A glutamine on a helix is the most distinctive residue of this site: it sits between greasy neighbors and charged ones, so a binder loop that reaches it must satisfy both. The target is a bacterial universal stress protein, from a family that helps cells survive harsh conditions. The binder is a nanobody.

Target sequence: MIKTILIPTDGSAYSRYAVEYAVDLCAALKADLVLVSVVDVRFDMYDVYSEFHSPVRIEEVIREQMSKALDKQAAEIQGREIKVRKILKVGDVINEILTVVKEEGIDLIVIGTHGRKGVSRFLLGSTTEKLVRSAPCPVLTVRPPEEK

Starting nanobody sequence: QVQLVESGGGPVEAGGSLRLSCAASGRTEDVDIMAWFRQAPGKEREFLSVLFWDVDKASIADSVKGRFTMSRDPAKITVYLQMNGLKPEDTAVYYCAAREFNGGSGLGRRSGYDDWGQGTQVTVSS

Here is the predicted structure of the unmutated complex.
Amino acid sequence: MIKTILIPTDGSAYSRYAVEYAVDLCAALKADLVLVSVVDVRFDMYDVYSEFHSPVRIEEVIREQMSKALDKQAAEIQGREIKVRKILKVGDVINEILTVVKEEGIDLIVIGTHGRKGVSRFLLGSTTEKLVRSAPCPVLTVRPPEEK
Amino acid sequence: QVQLVESGGGPVEAGGSLRLSCAASGRTEDVDIMAWFRQAPGKEREFLSVLFWDVDKASIADSVKGRFTMSRDPAKITVYLQMNGLKPEDTAVYYCAAREFNGGSGLGRRSGYDDWGQGTQVTVSS
Repeated sequence: MIKTILIPTDGSAYSRYAVEYAVDLCAALKADLVLVSVVDVRFDMYDVYSEFHSPVRIEEVIREQMSKALDKQAAEIQGREIKVRKILKVGDVINEILTVVKEEGIDLIVIGTHGRKGVSRFLLGSTTEKLVRSAPCPVLTVRPPEEK
Repeated sequence: QVQLVESGGGPVEAGGSLRLSCAASGRTEDVDIMAWFRQAPGKEREFLSVLFWDVDKASIADSVKGRFTMSRDPAKITVYLQMNGLKPEDTAVYYCAAREFNGGSGLGRRSGYDDWGQGTQVTVSS
């Protein structure tokens, strides 16, 4: 029934608990994993210029950085006997994730409940809430492990 | 947590140059992006530059374009701000900041960065 699982990731160490859960679940279910990262280049980039890189050039740099982060994360899981695909999108986080769900036939989304550094009130908590409301497939939320 | 220590500030004559350094220590494996900001008395903290570590690319704010450049030393997790053609208006406390990469949101804002140095004073006399 569940053949393909999507896990949105920003490639950071902070997101690893949810990625590891998704990997374990894929191994148990014999499902394929799709790692998705979305580069959300907002208008607040108008505060950022360099030796006169246009907004298009800073977006390219950010995309390149995200691609390298995604490659590292995928490489960390290569030995886990599951098929892993990497997808990088540029755009609105929610819309791009939902597009991938549709295009790749995703059966389940796995996503963490906490954002970067565990500050859920400002970051990924909002994304998780929106995905739960909008996704055309089940969404499994993962809490971070308890700290001692 | 990442500790950031700025150095290289001080008094300088108008038209002069300074090179600021910011050394990172602690859990530096999570440092993907480093930035420079400054804050003049009574003003909001102003974004100056950002460096994306893994791709070794920097972006500089328009207000200091052509005068300031940002670079890194990969051997020591250190970034630099080379400031040329200094003006009295450049007098401020200069801050180094760092964060993980999780997309481009907030790169030009104080709230987009997790770790900050204590700052180094630059005073440009006329």

Residues are numbered sequentially along each chain, not by an antibody scheme. Every structure and verdict below is a model's opinion of the interface; nothing here has been measured at the bench.

The glutamine is Q65. Around it the target offers a hydrophobic patch (I58, V61, I62), charged residues (E64, K68, K72) and, further off, a loop containing D10, S12 and Y14. In the starting design, CDR2 covers the helix with F52, D54, V55 and K57. CDR3 places F101 beside target I62, Q65 and M66, N102 against D10, and R109 and D114 in salt bridges with target D44 and R116.

## Round 1: F52L and D54Q

Two CDR2 mutations arrive together, F52L and D54Q, and the pair is computed to be unfavorable. In the starting design, F52 lies against target I58, V61, I62 and Q65, while D54 hydrogen-bonds to Q65 and forms a salt bridge with K72. With both changed, the model cannot place either residue with confidence. Leucine is smaller and lacks the aromatic ring, and glutamine has no charge to offer K72, so either loss may matter; the round cannot separate them. The starting design remains the current lead.

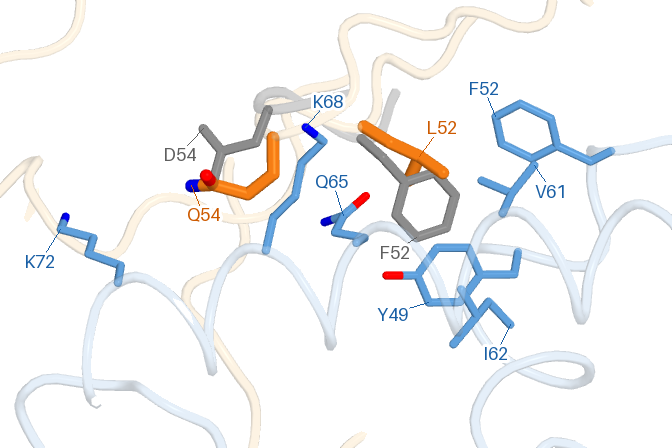
F52L and D54Q near target residues V61, I62, Q65, K68 and K72, with the old side chains in gray, the new ones in orange and the target's residues in blue. These views use one predicted model apiece and draw its polar contacts as dashes; the text follows the consensus of the predictions, so the two can differ.

## Round 2: N102H

In CDR3, N102H replaces a small polar side chain with a larger ring. Against the current lead, this mutation is computed to be unfavorable. N102 starts out resting on target D10, and the model gives no dependable position for H102. The histidine's extra bulk may be hard to fit beside D10. The starting design stays in front.

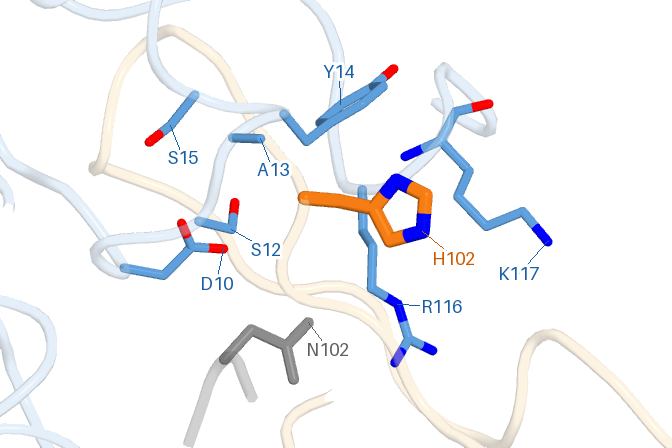
N102H near target residues D10, S12, A13 and Y14, with the variant laid onto the earlier design's pose.

## Round 3: V55S and L107F

This round joins V55S in CDR2 to L107F in CDR3. Together they are computed to be unfavorable. V55 sits against target E64 and K68, whereas L107 makes only marginal contact with V48 and I62. Neither replacement is placed reliably. Serine gives up valine's greasy surface, which is a possible reason, but the phenylalanine could equally be at fault. The current lead does not change.

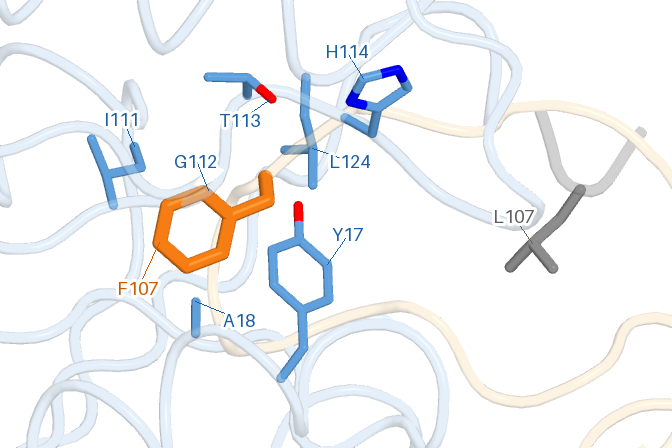
L107F, with target residues including Y17, A18, I111 and H114, the variant laid onto the earlier design's pose.

## Round 4: S59M and F101S

S59M lies at the far end of CDR2 and F101S in CDR3; one adds a greasy side chain and the other removes one. The combination is computed to be favorable, and both mutations carry forward into a new current lead.

S59 hardly meets target I58, but M59 reaches target F52, R57, I58 and V61. S101 gives up the phenylalanine's contacts with target I62, Q65 and M66 and settles against S12 instead. The binder also shifts: its framework residue D62 now pairs backbone to backbone with target E51, while the binder's own F52 loses I58. Methionine's larger hydrophobic surface probably helps on this patch, though the share owed to each mutation is unknown.

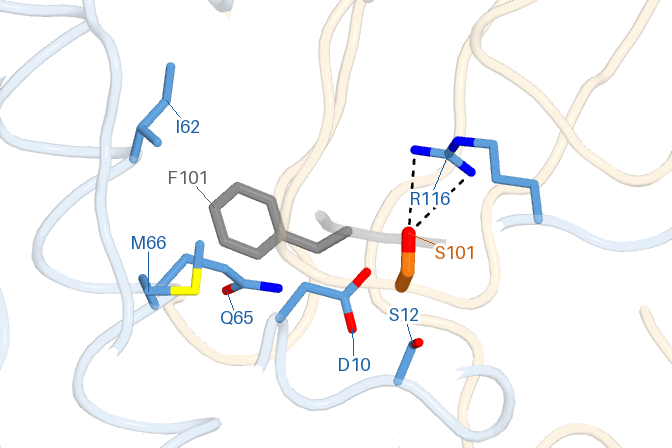
F101S near target residues D10, S12, I62, Q65 and M66.

## Round 5: E100L

E100L, in CDR3, exchanges a negative charge for a greasy side chain. It is computed to be neutral, about level with the current lead. E100 only grazes target S12 and Y14, and L100 only grazes Y14. With so little contact on either side of the change, a small effect is unsurprising. The mutation is not carried forward.

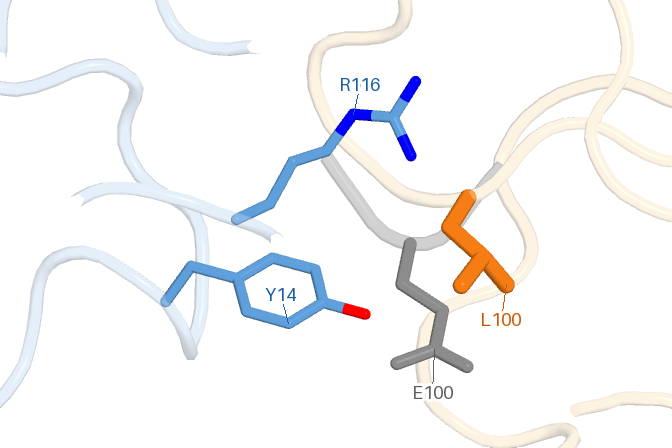
E100L near target residues Y14 and R116.

## Round 6: F52M

Here F52M changes the CDR2 phenylalanine alone, and it is computed to be strongly unfavorable. In the current lead, F52 presses on target V61, I62 and Q65; M52 has no position the model trusts. Methionine is greasy too, so hydrophobicity by itself seems not to be enough. The likely loss is the aromatic ring, which would also fit the result for F52L, although that mutation had company. F52 stays.

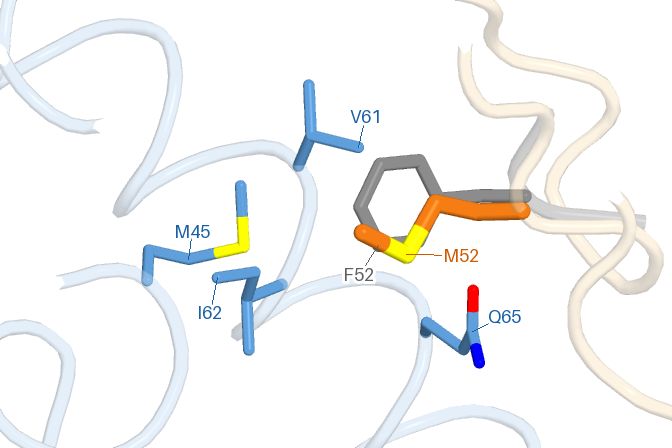
F52M near target residues M45, V61, I62 and Q65.

## Round 7: D54W and G103K

D54W puts a large aromatic into CDR2, and G103K puts a long positive chain into CDR3. As a pair they are computed to be unfavorable. D54 holds target Q65 and K68 through its backbone and K72 through a salt bridge. W54 keeps the backbone bond to Q65 and gains packing on Q65, A69 and K72, but it loses the salt bridge. K103 finds no lasting partner, the binder shifts, and S101 leaves target S12. The new packing evidently does not make up for the rest, perhaps because tryptophan is too bulky here; G103K may also contribute. The current lead is kept.

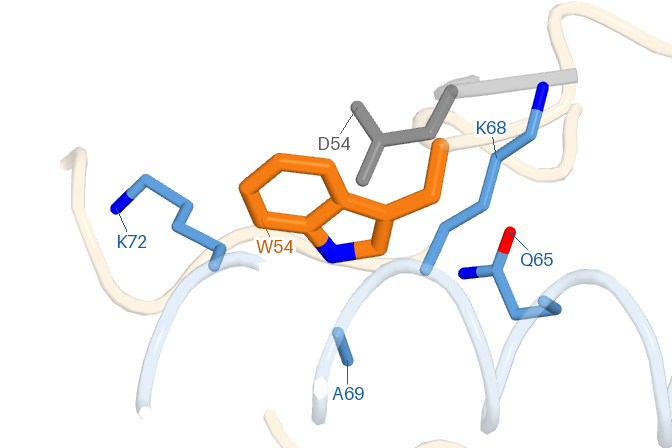
D54W near target residues Q65, K68, A69 and K72.

## Round 8: V55T and S105M

V55T in CDR2 comes with S105M in CDR3, and the two are computed to be strongly unfavorable. V55 rests on target E64 and K68, and S105 on F43. Once both are changed, the model loses confidence in where they go. Threonine is close to valine in size but more polar, which may weaken the contact, yet S105M could be the larger problem. Neither mutation is retained.

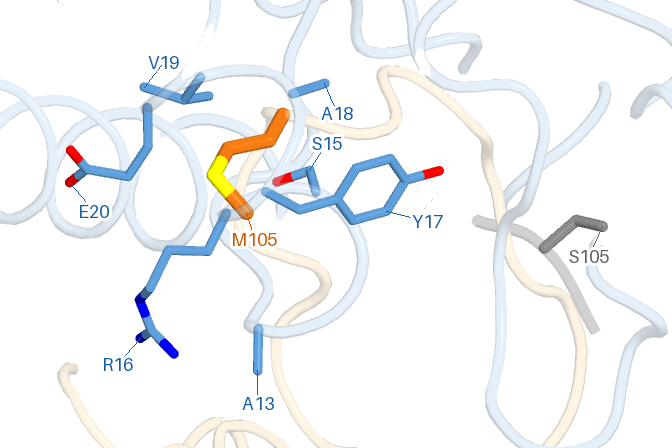
S105M, with target residues including A13, R16, Y17 and V19, the variant laid onto the earlier design's pose.

## Round 9: V55R

V55R tests the same CDR2 position by itself. This mutation, too, is computed to be strongly unfavorable. The valine's contacts with target E64 and K68 give way to an arginine without a credible placement. E64 could in principle attract the new charge, but K68 would repel it, and arginine is much larger than valine. Size and charge together are a reasonable suspicion. V55 remains in the current lead.

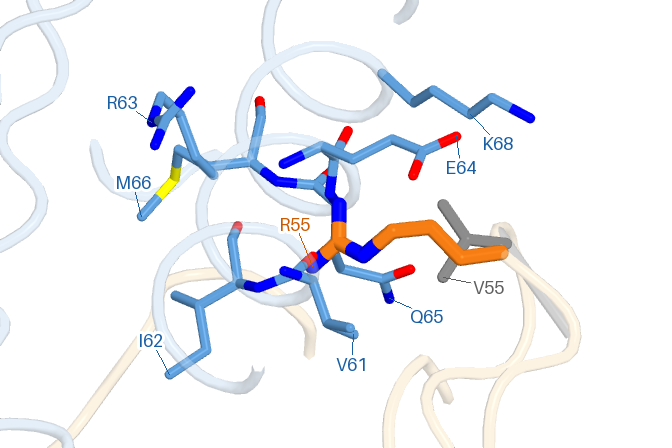
V55R near target residues V61, I62, E64, Q65 and K68, with the variant laid onto the earlier design's pose.

## Round 10: D54I, K57R and G108V

Three mutations come at once: D54I and K57R in CDR2, and G108V in CDR3. The set is computed to be strongly favorable, and all three join the current lead.

I54 gives up the salt bridge with target K72 but keeps a backbone bond to Q65 and packs on Q65, K68 and A69. R57 does what K57 did, resting on target V61 and forming a salt bridge with E64. V108 packs on D47 and E51, which the glycine hardly touched. Elsewhere, D30 now meets target A13 and N102 hydrogen-bonds to the backbone of D10, while S101 loses S12. The added hydrophobic surface at 54 and 108 is a plausible source of the gain, but no single mutation can claim it.

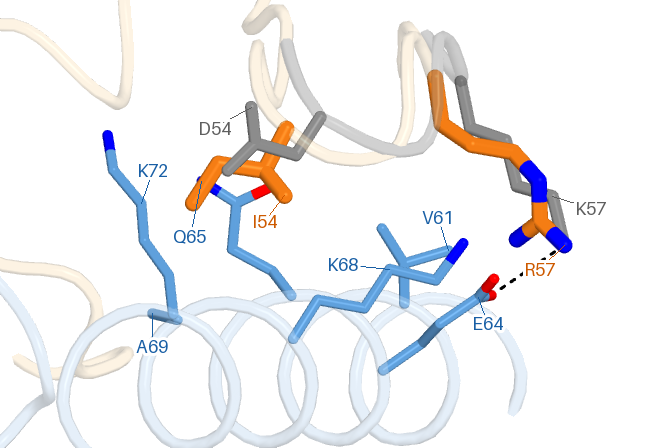
D54I and K57R near target residues V61, E64, Q65, K68, A69 and K72.

## Round 11: R57Y

R57Y replaces the CDR2 arginine with an uncharged aromatic and is computed to be strongly unfavorable. Y57 still packs on target V61, but the salt bridge with E64 is gone and the whole binder takes up a different pose. Because the greasy contact survives, the missing positive charge is the likelier culprit. R57 is kept.

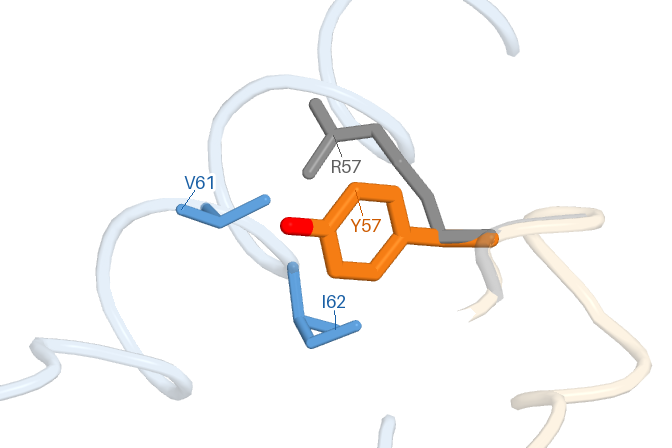
R57Y near target residues V61 and I62, with the old binder laid onto the new pose.

## Round 12: W53T, V55H and D114W

W53T and V55H in CDR2 are joined by D114W in CDR3. All three together are computed to be strongly unfavorable. In the current lead, W53 only brushes target Q65; V55 packs on E64, Q65 and K68 and bonds to Q65 through its backbone; D114 forms a salt bridge with R116. None of the replacements has a dependable position. Tryptophan cannot keep D114's salt bridge, which may be part of the cost, but the three effects are tangled. The current lead stands.

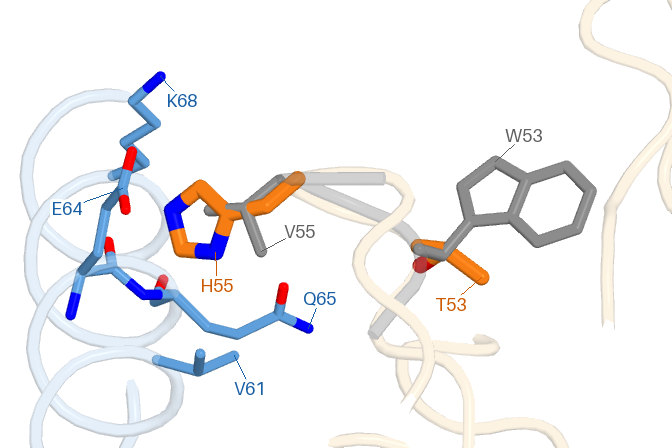
W53T and V55H near target residues V61, E64, Q65 and K68, with the variant laid onto the earlier design's pose.

## Round 13: V55M, N102L and D114Q

Another triple combines V55M in CDR2 with N102L and D114Q in CDR3, and it is computed to be strongly unfavorable. M55 keeps the valine's packing on target E64, Q65 and K68 but not its backbone bond to Q65. L102 still touches D10 but drops the asparagine's hydrogen bonds to D10 and Q65. Q114 rests on R116 without a salt bridge, and E100 loses Y14. The common thread may be polar and charged contacts given up, though the blame cannot be divided. None of the three is carried forward.

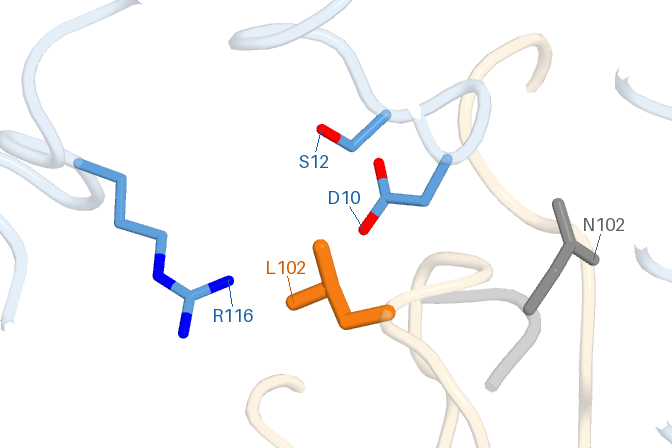
N102L near target residues D10, S12 and R116, with the old binder laid onto the new pose.

## Round 14: N102Y

N102Y places a large aromatic in CDR3, and the change is computed to be unfavorable. N102 bonds to target D10 through both its backbone and its side chain, and also reaches Q65. Y102 merely skims D10 and M66. E100 gains a hydrogen bond to the backbone of A13, but D30 lets go of that residue. As with N102H, the bulk of the ring is a plausible obstacle. The asparagine stays in the current lead.

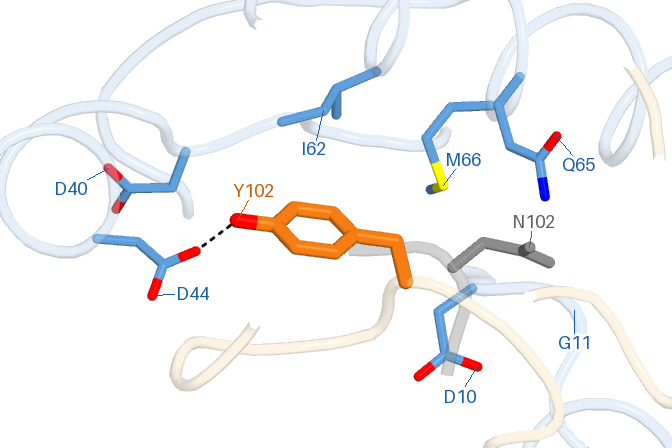
N102Y near target residues D10, D44, I62, Q65 and M66.

## Round 15: N102P

N102P tries a compact, nonpolar residue at the same position. It is computed to be neutral, despite P102 having only a glancing contact with target D10. The backbone bond to Q65 passes from V55 to W53, and E100 loses Y14. The contacts do not fully explain why so little changes, but they suggest that the asparagine's hydrogen bonds are not indispensable. The current lead is unchanged.

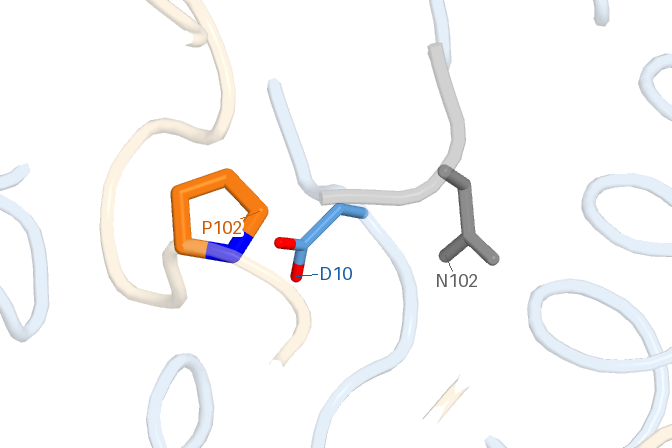
N102P near target residue D10, with the old binder laid onto the new pose.

## Round 16: R57P

R57P returns to the CDR2 arginine and is computed to be strongly unfavorable. R57's packing on target V61 and salt bridge with E64 are replaced by a proline the model cannot place convincingly. Proline carries no charge to pair with E64, the same lack seen in R57Y. R57 stays.

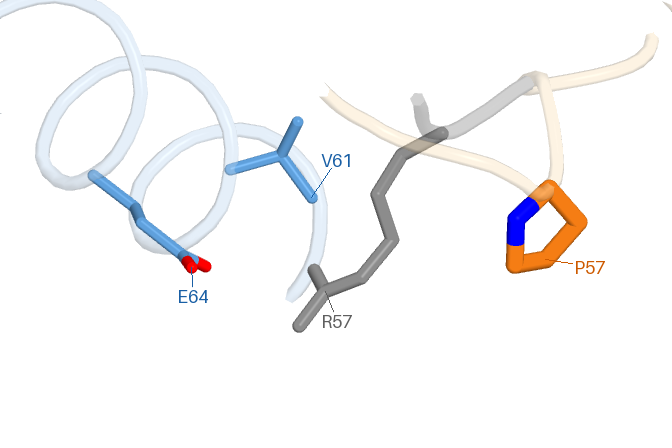
R57P near target residues V61 and E64, with the variant laid onto the earlier design's pose.

## Round 17: D32N

D32N, in CDR1, removes a negative charge while barely altering size. It is computed to be favorable and becomes part of the current lead. The listed contact is the same before and after, a backbone hydrogen bond to target Q65, so the contacts do not explain the gain. The lost charge is the obvious chemical difference, but its role is a guess.

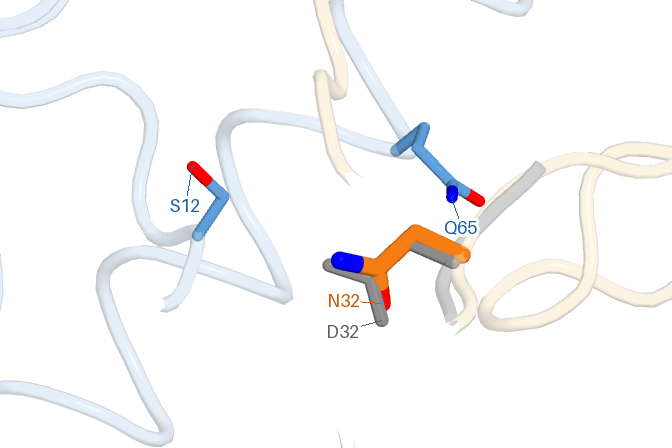
D32N near target residues S12 and Q65.

## The final design

The last lead is the best of the run, and is computed to be strongly favorable against the starting design. It carries D32N, D54I, K57R, S59M, F101S and G108V.

Final nanobody sequence: QVQLVESGGGPVEAGGSLRLSCAASGRTEDVNIMAWFRQAPGKEREFLSVLFWIVDRAMIADSVKGRFTMSRDPAKITVYLQMNGLKPEDTAVYYCAARESNGGSGLVRRSGYDDWGQGTQVTVSS

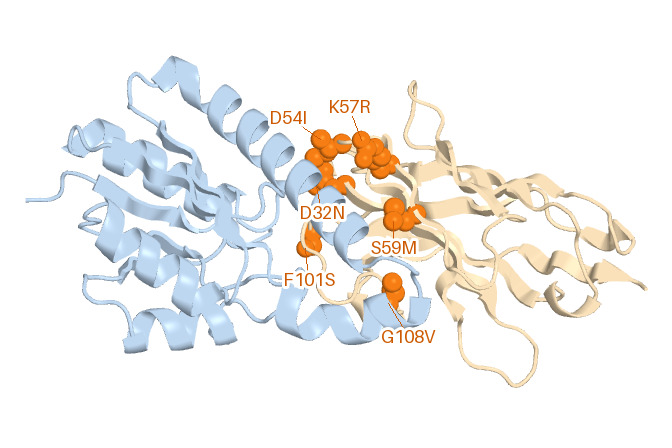
The whole final complex, with the target in pale blue, the binder in pale orange and the side chains that differ from the start as orange spheres.

## What this target wants from a binder

The predictions favor a CDR2 that lays a mostly greasy surface along the helix around target Q65, with one positive charge at its edge. Position 52 calls for an aromatic: F52 covers I58, V61, I62 and Q65, and methionine alone is a poor substitute. Position 55 favors valine. Arginine fails there by itself, while serine, threonine, histidine and methionine all fail in company, so the evidence against those four is weaker. Position 57 needs a positive charge for E64; tyrosine and proline each fail alone.

Isoleucine at 54 and methionine at 59 add hydrophobic contact in combinations that score well in the predictions, but neither was tested alone. Tryptophan at 54 packs too, yet its round, shared with G103K, is unfavorable. Greasy surface seems to help only when its size suits the site.

In CDR3, position 102 favors something compact beside D10. Asparagine and proline come out about level, whereas histidine and tyrosine are worse. D114 is best left acidic opposite R116, with the caution that both of its replacements came alongside other mutations. Position 100 tolerates leucine, at least in the earlier lead where it was tried. Valine at 108 and serine at 101 belong to successful groups, so their own value is unproven. In CDR1, asparagine at 32 is favored over aspartate, for reasons the contacts leave open.